Replacements in a minibinder against a Bacillota effector binding domain

A helical tyrosine, with a histidine for its neighbor, was the landmark of this site. It belonged to a bacterial transcription activator effector binding domain-containing protein from Bacillota, of which the sequence here may be just one domain.

The target sequence: MTKLEVKQNKKLVLKQVLVKQHKNIELDKFEEKLNHFTNQLQLFKVQTFGPLVTRNAGTTIHDDGNLTTDYELYIQAHDYKQYKHSFQIKERLEFPNCIYLKFKGKPEDLHYAHSKLDLYLYEEGLTSNGDVITVLINEYPEQIEVDLFRPVASL

The starting 72-residue minibinder: QIVLYFLNNNDEDYRQFKEILQSIITNYLASKDPESAVIKLAFLLRYYPKKDKELRELAFKIKRKIIEKYEQ

A model of the two together, with the target as the first chain:
């Protein structure tokens, strides 16, 4: 069995980034937003480089008790500036101080990786804003490979 | 499924979360559906129950055992 190994002091940098921001999205709408993002990339024939990156930026409990989440979707693209009519663009996006864990395994086991990161934060006394950044490296029917990053407050 | 970011801002929501968490822990300890309980527990503990130190310590103790079993 592969041991889950958390590393500190990791930095994630993206360059020439297309961004799609989704706020207050119900939990069951995430896959729809992801598919729309990838379909737009195909429609515009975007020359992407590097992996799809997602950021879960938090969950809100509304006054009526309803729950929503904020997502951001990222992809790096060679000629990114020409797509600002459909995406927000950023020359550079940086997450300078993260704990990090590479997970390779069954999709149903991904929650163990998230749990390991949560346990590490607790045991080390680290503070995080709750963001989870996922870099999708490989996806197969019974195996995913992702890099997980969680921003932490300075030590 | 609930993703709870601001649980500590509402005492009633916090109480409901605590009851749900305690029910999941009870099911895990009874071994009735340990795999489902593990998944639910991992998800819910992402949002630390700051108001209840004893519940937080119990939840992370359970989380530690689950991870250790997986890593064997």
């Amino acid at each position: 069995m592969t041991k889950l190994e958390v590393k500190q002091n990791k930095k994630l940098v993206l360059k020439q980034v297309l961004v799609k921001q989704h706020k207050n999205i119900e939990l069951d709408k995430f896959e729809e937003k992801l598919n729309h993002f990838t379909n737009q990339l195909q429609l515009f024939k975007v020359q992407t480089f590097g992996p799809l990156v997602t950021r879960n930026a938090g969950t809100t409990i509304h006054d009526d008790g309803n729950l929503t989440t904020d997502y951001e979707l990222y992809i790096q693209a060679h000629d990114y500036k020409q797509y600002k009519h459909s995406f927000q663009i950023k020359e550079r996006l940086e997450f300078p101080n993260c704990i990090y864990l590479k997970f390779k395994g069954k999709p149903e086991d991904l929650h163990y990786a998230h749990s390991k990161l949560d346990l590490y934060l607790y045991e080390e006394g680290l503070t995080s804003n709750g963001d989870v950044i996922t870099v999708l490296i490989n996806e197969y029917p019974e195996q995913i490979e992702v890099d997980l990053f969680r921003p932490v407050a300075s030590l | 499924q609930i993703v709870l970011y601001f649980l500590n801002n509402n005492d009633e929501d916090y109480r409901q979360f605590k009851e749900i968490l305690q029910s999941i822990i009870t099911n895990y300890l009874a071994s009735k559906d340990p795999e489902s309980a593990v998944i639910k527990l991992a998800f819910l503990l992402r949002y630390y129950p700051k108001k209840d130190k004893e519940l937080r310590e119990l939840a992370f103790k359970i989380k530690r055992k689950i991870i250790e079993k997986y890593e064997q």

The tyrosine was the target's Y112, on a helical stretch running from E108 to E123. The site also took in a strand from N56 to H62 and the target's N-terminal residues. Every complex was modeled, so structures and binding outcomes alike were predictions rather than measurements. A script chose the replacements, all in the binder, and each variant was compared with the incumbent, the best design up to that point. The first incumbent was the starting design, which the model could not place reliably on the target.

I to V at position 66 seemed to enhance predicted affinity. With isoleucine at this point in the binder's third helix there had been no dependable pose; with valine, the side chain rested against the target's Y112. Valine keeps the branched, nonpolar shape while shedding one carbon, which may have let the helix settle closer to the ring. This variant became the incumbent.

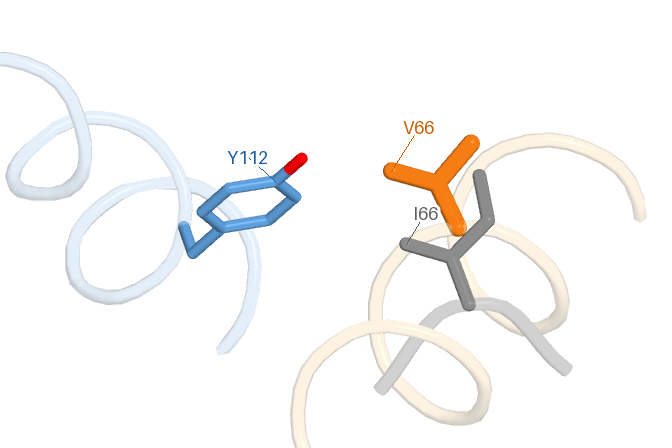
I to V at position 66 beside the target's Y112, with the old side chain gray, the new one orange and target residues blue. Only one of the repeated predictions is pictured each time, with dashes for its possible hydrogen bonds; only those that persist from model to model count as bonds in the text.

For A to K at position 42 together with L to F at position 44, the model expected binding to fall. In the binder's second helix, A42 had grazed the target's S115 and D118, and L44 had lain against the target's I61. With both enlarged, the pose became uncertain. A long lysine or a rigid ring could have crowded the interface, but I could not say which, and neither was kept.

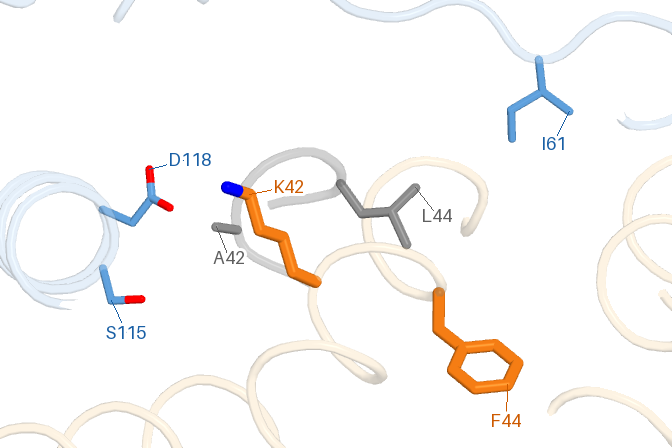
A to K at position 42 and L to F at position 44, with the target's I61, S115 and D118.

With E to A at position 35 and K to L at position 63, the binder was predicted to hold the target about as tightly as the incumbent did. E35, in the second helix, had no lasting contact, and alanine only brushed the target's H111. K63, in the third, had hydrogen-bonded to the target's S115 and formed a salt bridge with D118; leucine retained only the packing on S115. Elsewhere the binder's A42 drew closer to S115, while its I20, F43 and R46 lost packing contacts. The lysine's polar bonds looked dispensable in this combination, but the incumbent stayed.

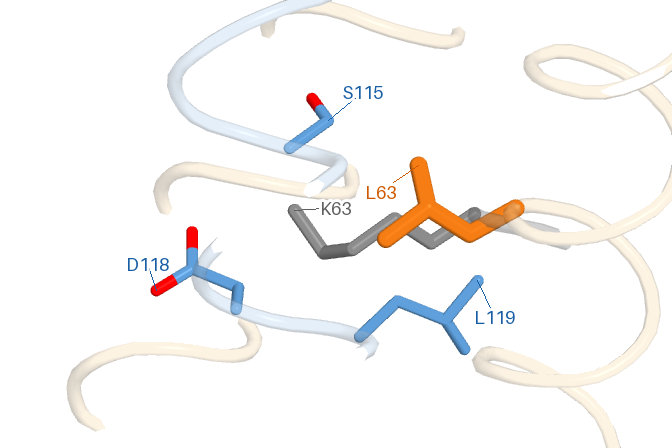
K to L at position 63, with the target's S115, D118 and L119.

The binder with I to M at position 67 was expected to bind far less avidly than the incumbent. I67, in the third helix, had nestled among the target's S115, K116 and L119, and with methionine the model found no convincing pose. Both side chains are hydrophobic, so I suspected shape: a compact, branched residue probably suited that patch better than a long, flexible one. Isoleucine stayed.

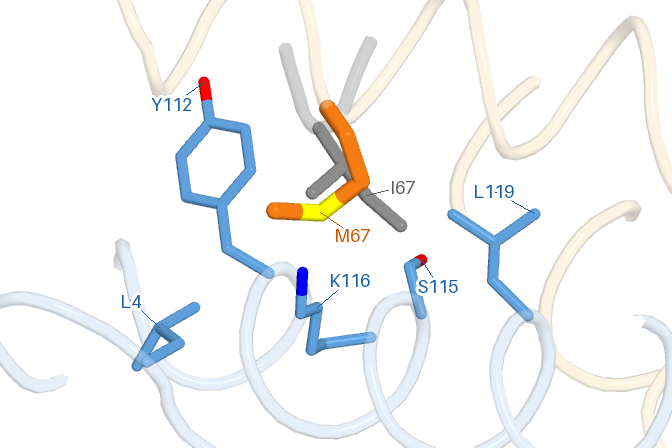
I to M at position 67, with the target's L4, Y112, S115, K116 and L119.

R to Y at both positions 46 and 64 seemed to diminish predicted affinity sharply. R46, in the second helix, had formed a salt bridge with the target's D118 and packed on V132 and R150, despite sharing the latter's charge. R64, in the third, had lain across the target's L119 to pair with E123. Tyrosines could not supply those charges, which may explain why no reliable pose remained. The blame could not be divided, and both arginines were retained.

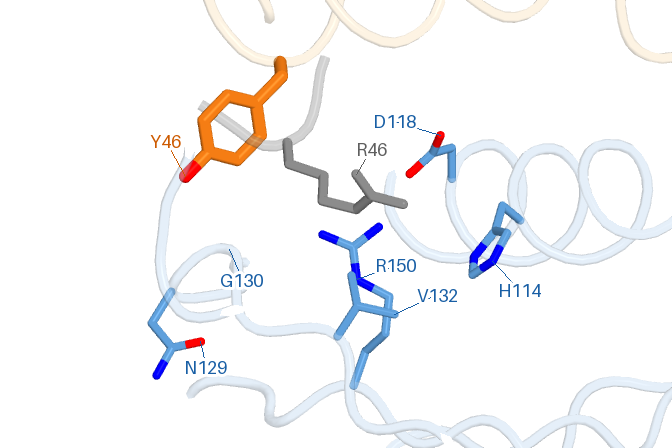
R to Y at position 46, with target residues including D118, V132 and R150.

For F to W at position 60, the model expected weaker binding. The third helix's F60 had spread over the target's D118, L119 and Y122, whereas the tryptophan variant could not be placed with confidence. The larger indole presumably overfilled a space that suited a phenyl ring, and it was discarded.

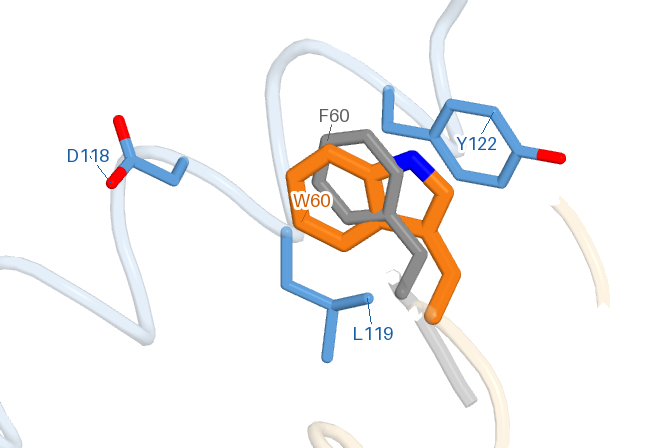
F to W at position 60, with the target's D118, L119 and Y122.

With E to R at position 71, the binder was predicted to grip the target far more loosely. E71, at the end of the third helix, had packed on the target's L4, hydrogen-bonded to its backbone and formed a salt bridge with the target's K116. Arginine left no trustworthy pose, plausibly because it removed a hydrogen-bond acceptor and brought positive charge toward a lysine. The incumbent stood.

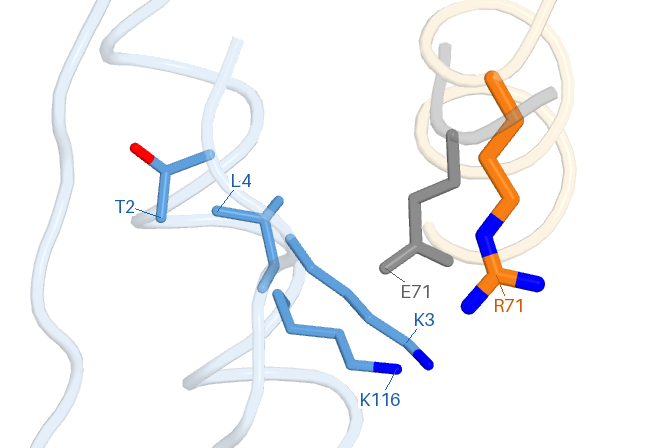
E to R at position 71, with the target's T2, K3, L4 and K116.

The binder with E to S at position 71 was expected to bind far less avidly than the incumbent. Again the pose dissolved. Serine brought no repulsion, so the loss of the glutamate itself seemed sufficient: a short, neutral hydroxyl probably could not reach the backbone of the target's L4, and could not balance K116. This too was dropped.

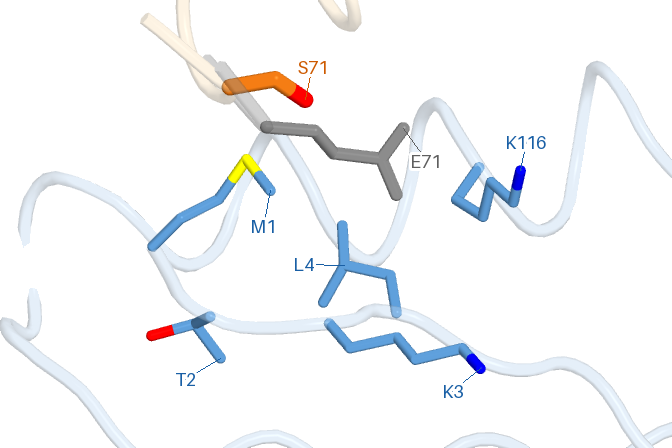
E to S at position 71, with the target's M1, T2, K3, L4 and K116.

I to V at position 2, combined with K to L at position 63, seemed to enhance affinity in the model. I2, in the binder's N-terminal loop, had skimmed the target's T60 and I61, and valine made no consistent contact. L63 again gave up the lysine's polar bonds and packed on the target's S115, while the binder's I20, F43 and L44 lost packing. These contacts did not explain the gain, and neither replacement had been tested alone. Both passed into the new incumbent.

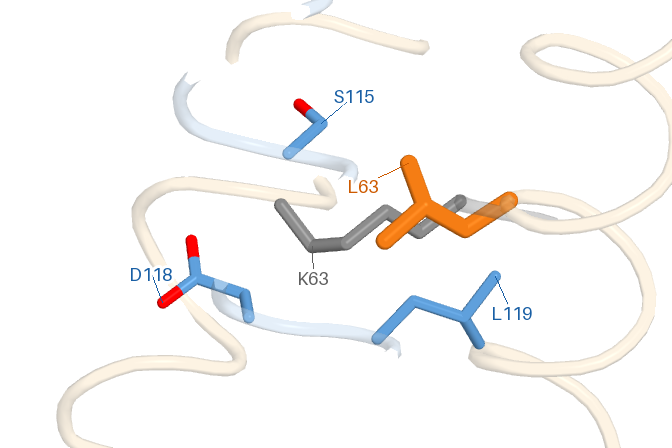
K to L at position 63, with the target's S115, D118 and L119.

For E to K at position 71, the model expected binding to fall steeply. In the new incumbent the glutamate still bonded to the target's L4 backbone and K116, and also packed on T2. Lysine gave no settled pose. Taken with arginine and serine, this pointed to a need for the carboxylate, and E71 remained.

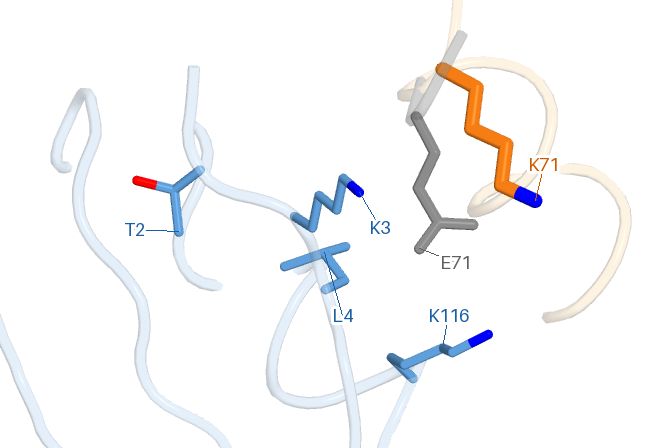
E to K at position 71, with the target's T2, K3, L4 and K116.

With Q to S at position 1, the binder was predicted to bind much as the incumbent did. The terminal glutamine had no stable partner, whereas serine made a backbone hydrogen bond to the target's D63. The binder's L44 and Y47 also gained packing on the target's I61 and T59. The additions brought no clear benefit, perhaps because contacts at a mobile chain end are worth little, and the serine was not adopted.

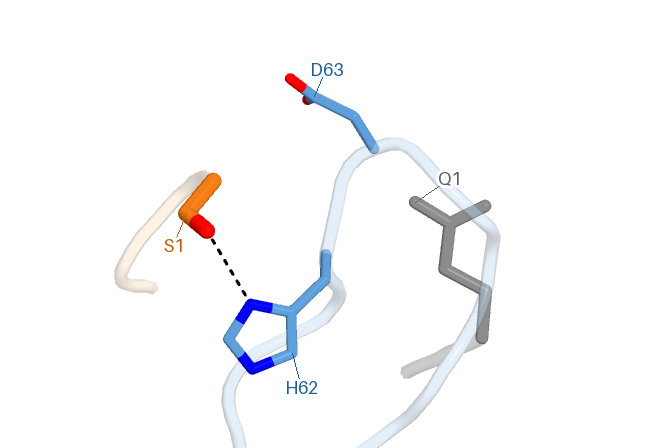
Q to S at position 1, with the old binder laid onto the new pose beside the target's H62 and D63.

The binder with F to P at position 60 was expected to bind less avidly than the incumbent. Phenylalanine had covered the target's L119 and Y122; proline reached only Y122. The binder's V2 and L4 gained backbone hydrogen bonds to the target's strand, but its R46 lost the salt bridge to D118, and its R56 and E71 lost packing. Proline offers less surface and tends to distort a helix, so a phenyl ring again looked the better fit and was kept.

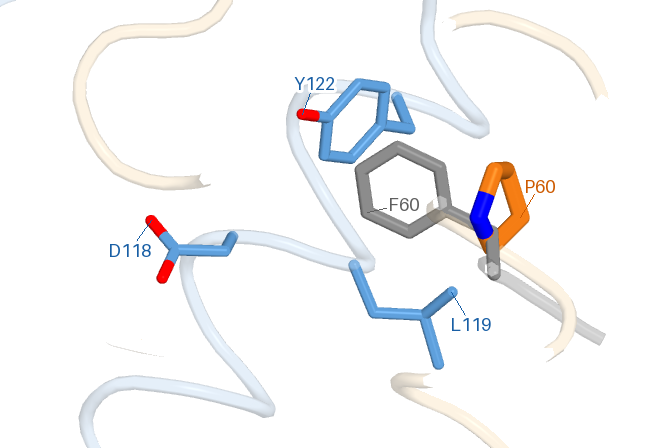
F to P at position 60, with the target's D118, L119 and Y122.

E to Y at position 35, along with R to Y at position 46, seemed to diminish predicted affinity. The pose shifted. Position 35 traded a glancing contact with the target's H111 for one with Y112, and Y46 found no regular partner where arginine had engaged the target's D118 and R150. The binder's F43 and R56 came away from the target's T59 and Y122. Tyrosine at 46 had now featured in two setbacks, though never alone, and the incumbent was unchanged.

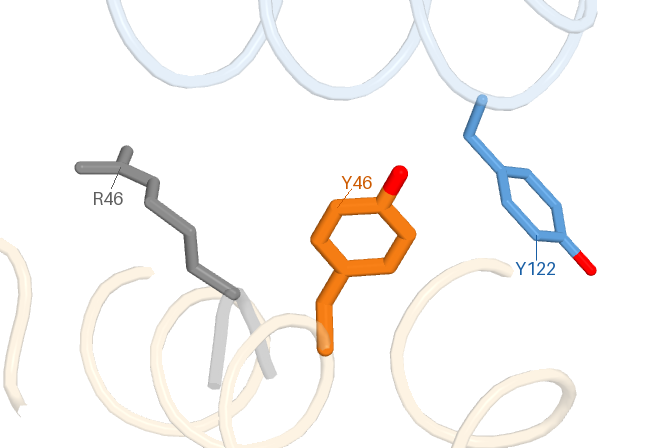
R to Y at position 46, with the old binder laid onto the new pose and the target's Y122 drawn.

For A to N at position 42, the model expected binding to rise greatly. Alanine had scarcely reached the target's S115 and D118. Asparagine packed on H114 and S115 and hydrogen-bonded to both S115 and the backbone of H111. A short, neutral amide apparently had the right reach for these polar groups, which the lysine tried earlier may have overshot. Meanwhile the binder's V2 and L4 paired backbone to backbone with the target's I61 and T59, and its I20 packed on I61, although its R46 lost the salt bridge to D118. This variant became the incumbent.

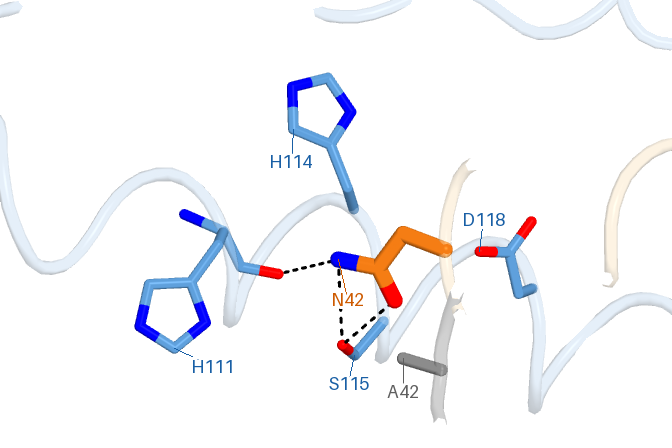
A to N at position 42, with the target's H111, H114, S115 and D118.

With Y to I at position 47 and R to Q at position 56, the binder was predicted to hold the target far more loosely. Y47, in the second helix, had lain on the target's G58 and G130 and hydrogen-bonded to the G58 backbone. Isoleucine, lacking ring and hydroxyl, packed on T59 and I61 instead. In the third helix, Q56 stayed against the target's Y122 as arginine had. The binder's Q16 and F17 gained contacts with the target's strand, but its N-terminal backbone bonds disappeared. I suspected the loss of the tyrosine, without a variant to isolate it. Neither replacement was kept.

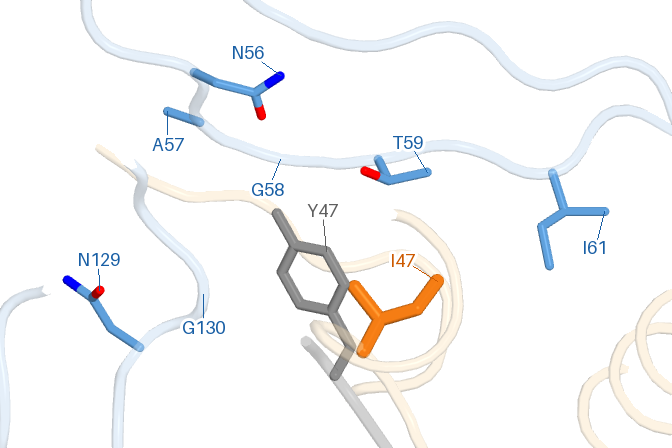
Y to I at position 47, with target residues including G58, T59, I61 and G130.

The binder with K to R at position 40 and R to E at position 56 was expected to bind far less avidly than the incumbent. K40, in the second helix, had packed on the target's L67, while arginine only grazed G65 and L67. E56 hardly met the target's Y122, perhaps because a carboxylate is a poorer partner for an aromatic face than arginine is. The binder's Y48 gained packing on Y122, but its Y47 lost the bond to the target's G58. Either replacement could have been responsible, and both were discarded.

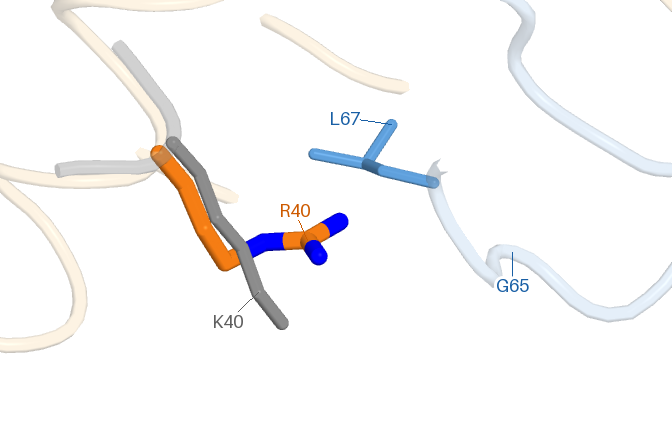
K to R at position 40, with the target's G65 and L67.

The best design overall therefore carried I to V at position 2, A to N at position 42, K to L at position 63 and I to V at position 66. Its modeled interface was confident, and its predicted binding far better than that of the start.

The final sequence: QVVLYFLNNNDEDYRQFKEILQSIITNYLASKDPESAVIKLNFLLRYYPKKDKELRELAFKILRKVIEKYEQ

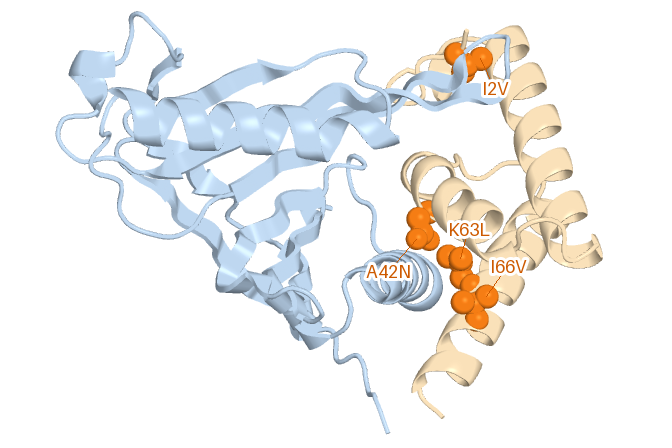
The whole final complex, with the target pale blue, the binder pale orange and the side chains that differ from the start as orange spheres.

Along the target's helix, the predictions favored closely fitted nonpolar side chains from the binder: valine at 66 against Y112, isoleucine at 67 among S115, K116 and L119, and phenylalanine at 60 over L119 and Y122. They also favored two polar anchors on the binder, asparagine at 42 for S115 and the H111 backbone, and glutamate at 71 for K116 and the L4 backbone.

On less direct evidence, they favored an N-terminal binder backbone free to pair with the target's T59 and I61, tyrosine at 47 over G58, leucine at 44 on I61 and arginine at 64 facing E123. The binder's K40, R46 and R56 looked worth retaining, though each was replaced only alongside another residue, while positions 1 and 63 appeared more tolerant. The things to avoid, by these predictions, were a larger ring or a proline at 60, a flexible methionine at 67 and, above all, giving up the carboxylate at 71.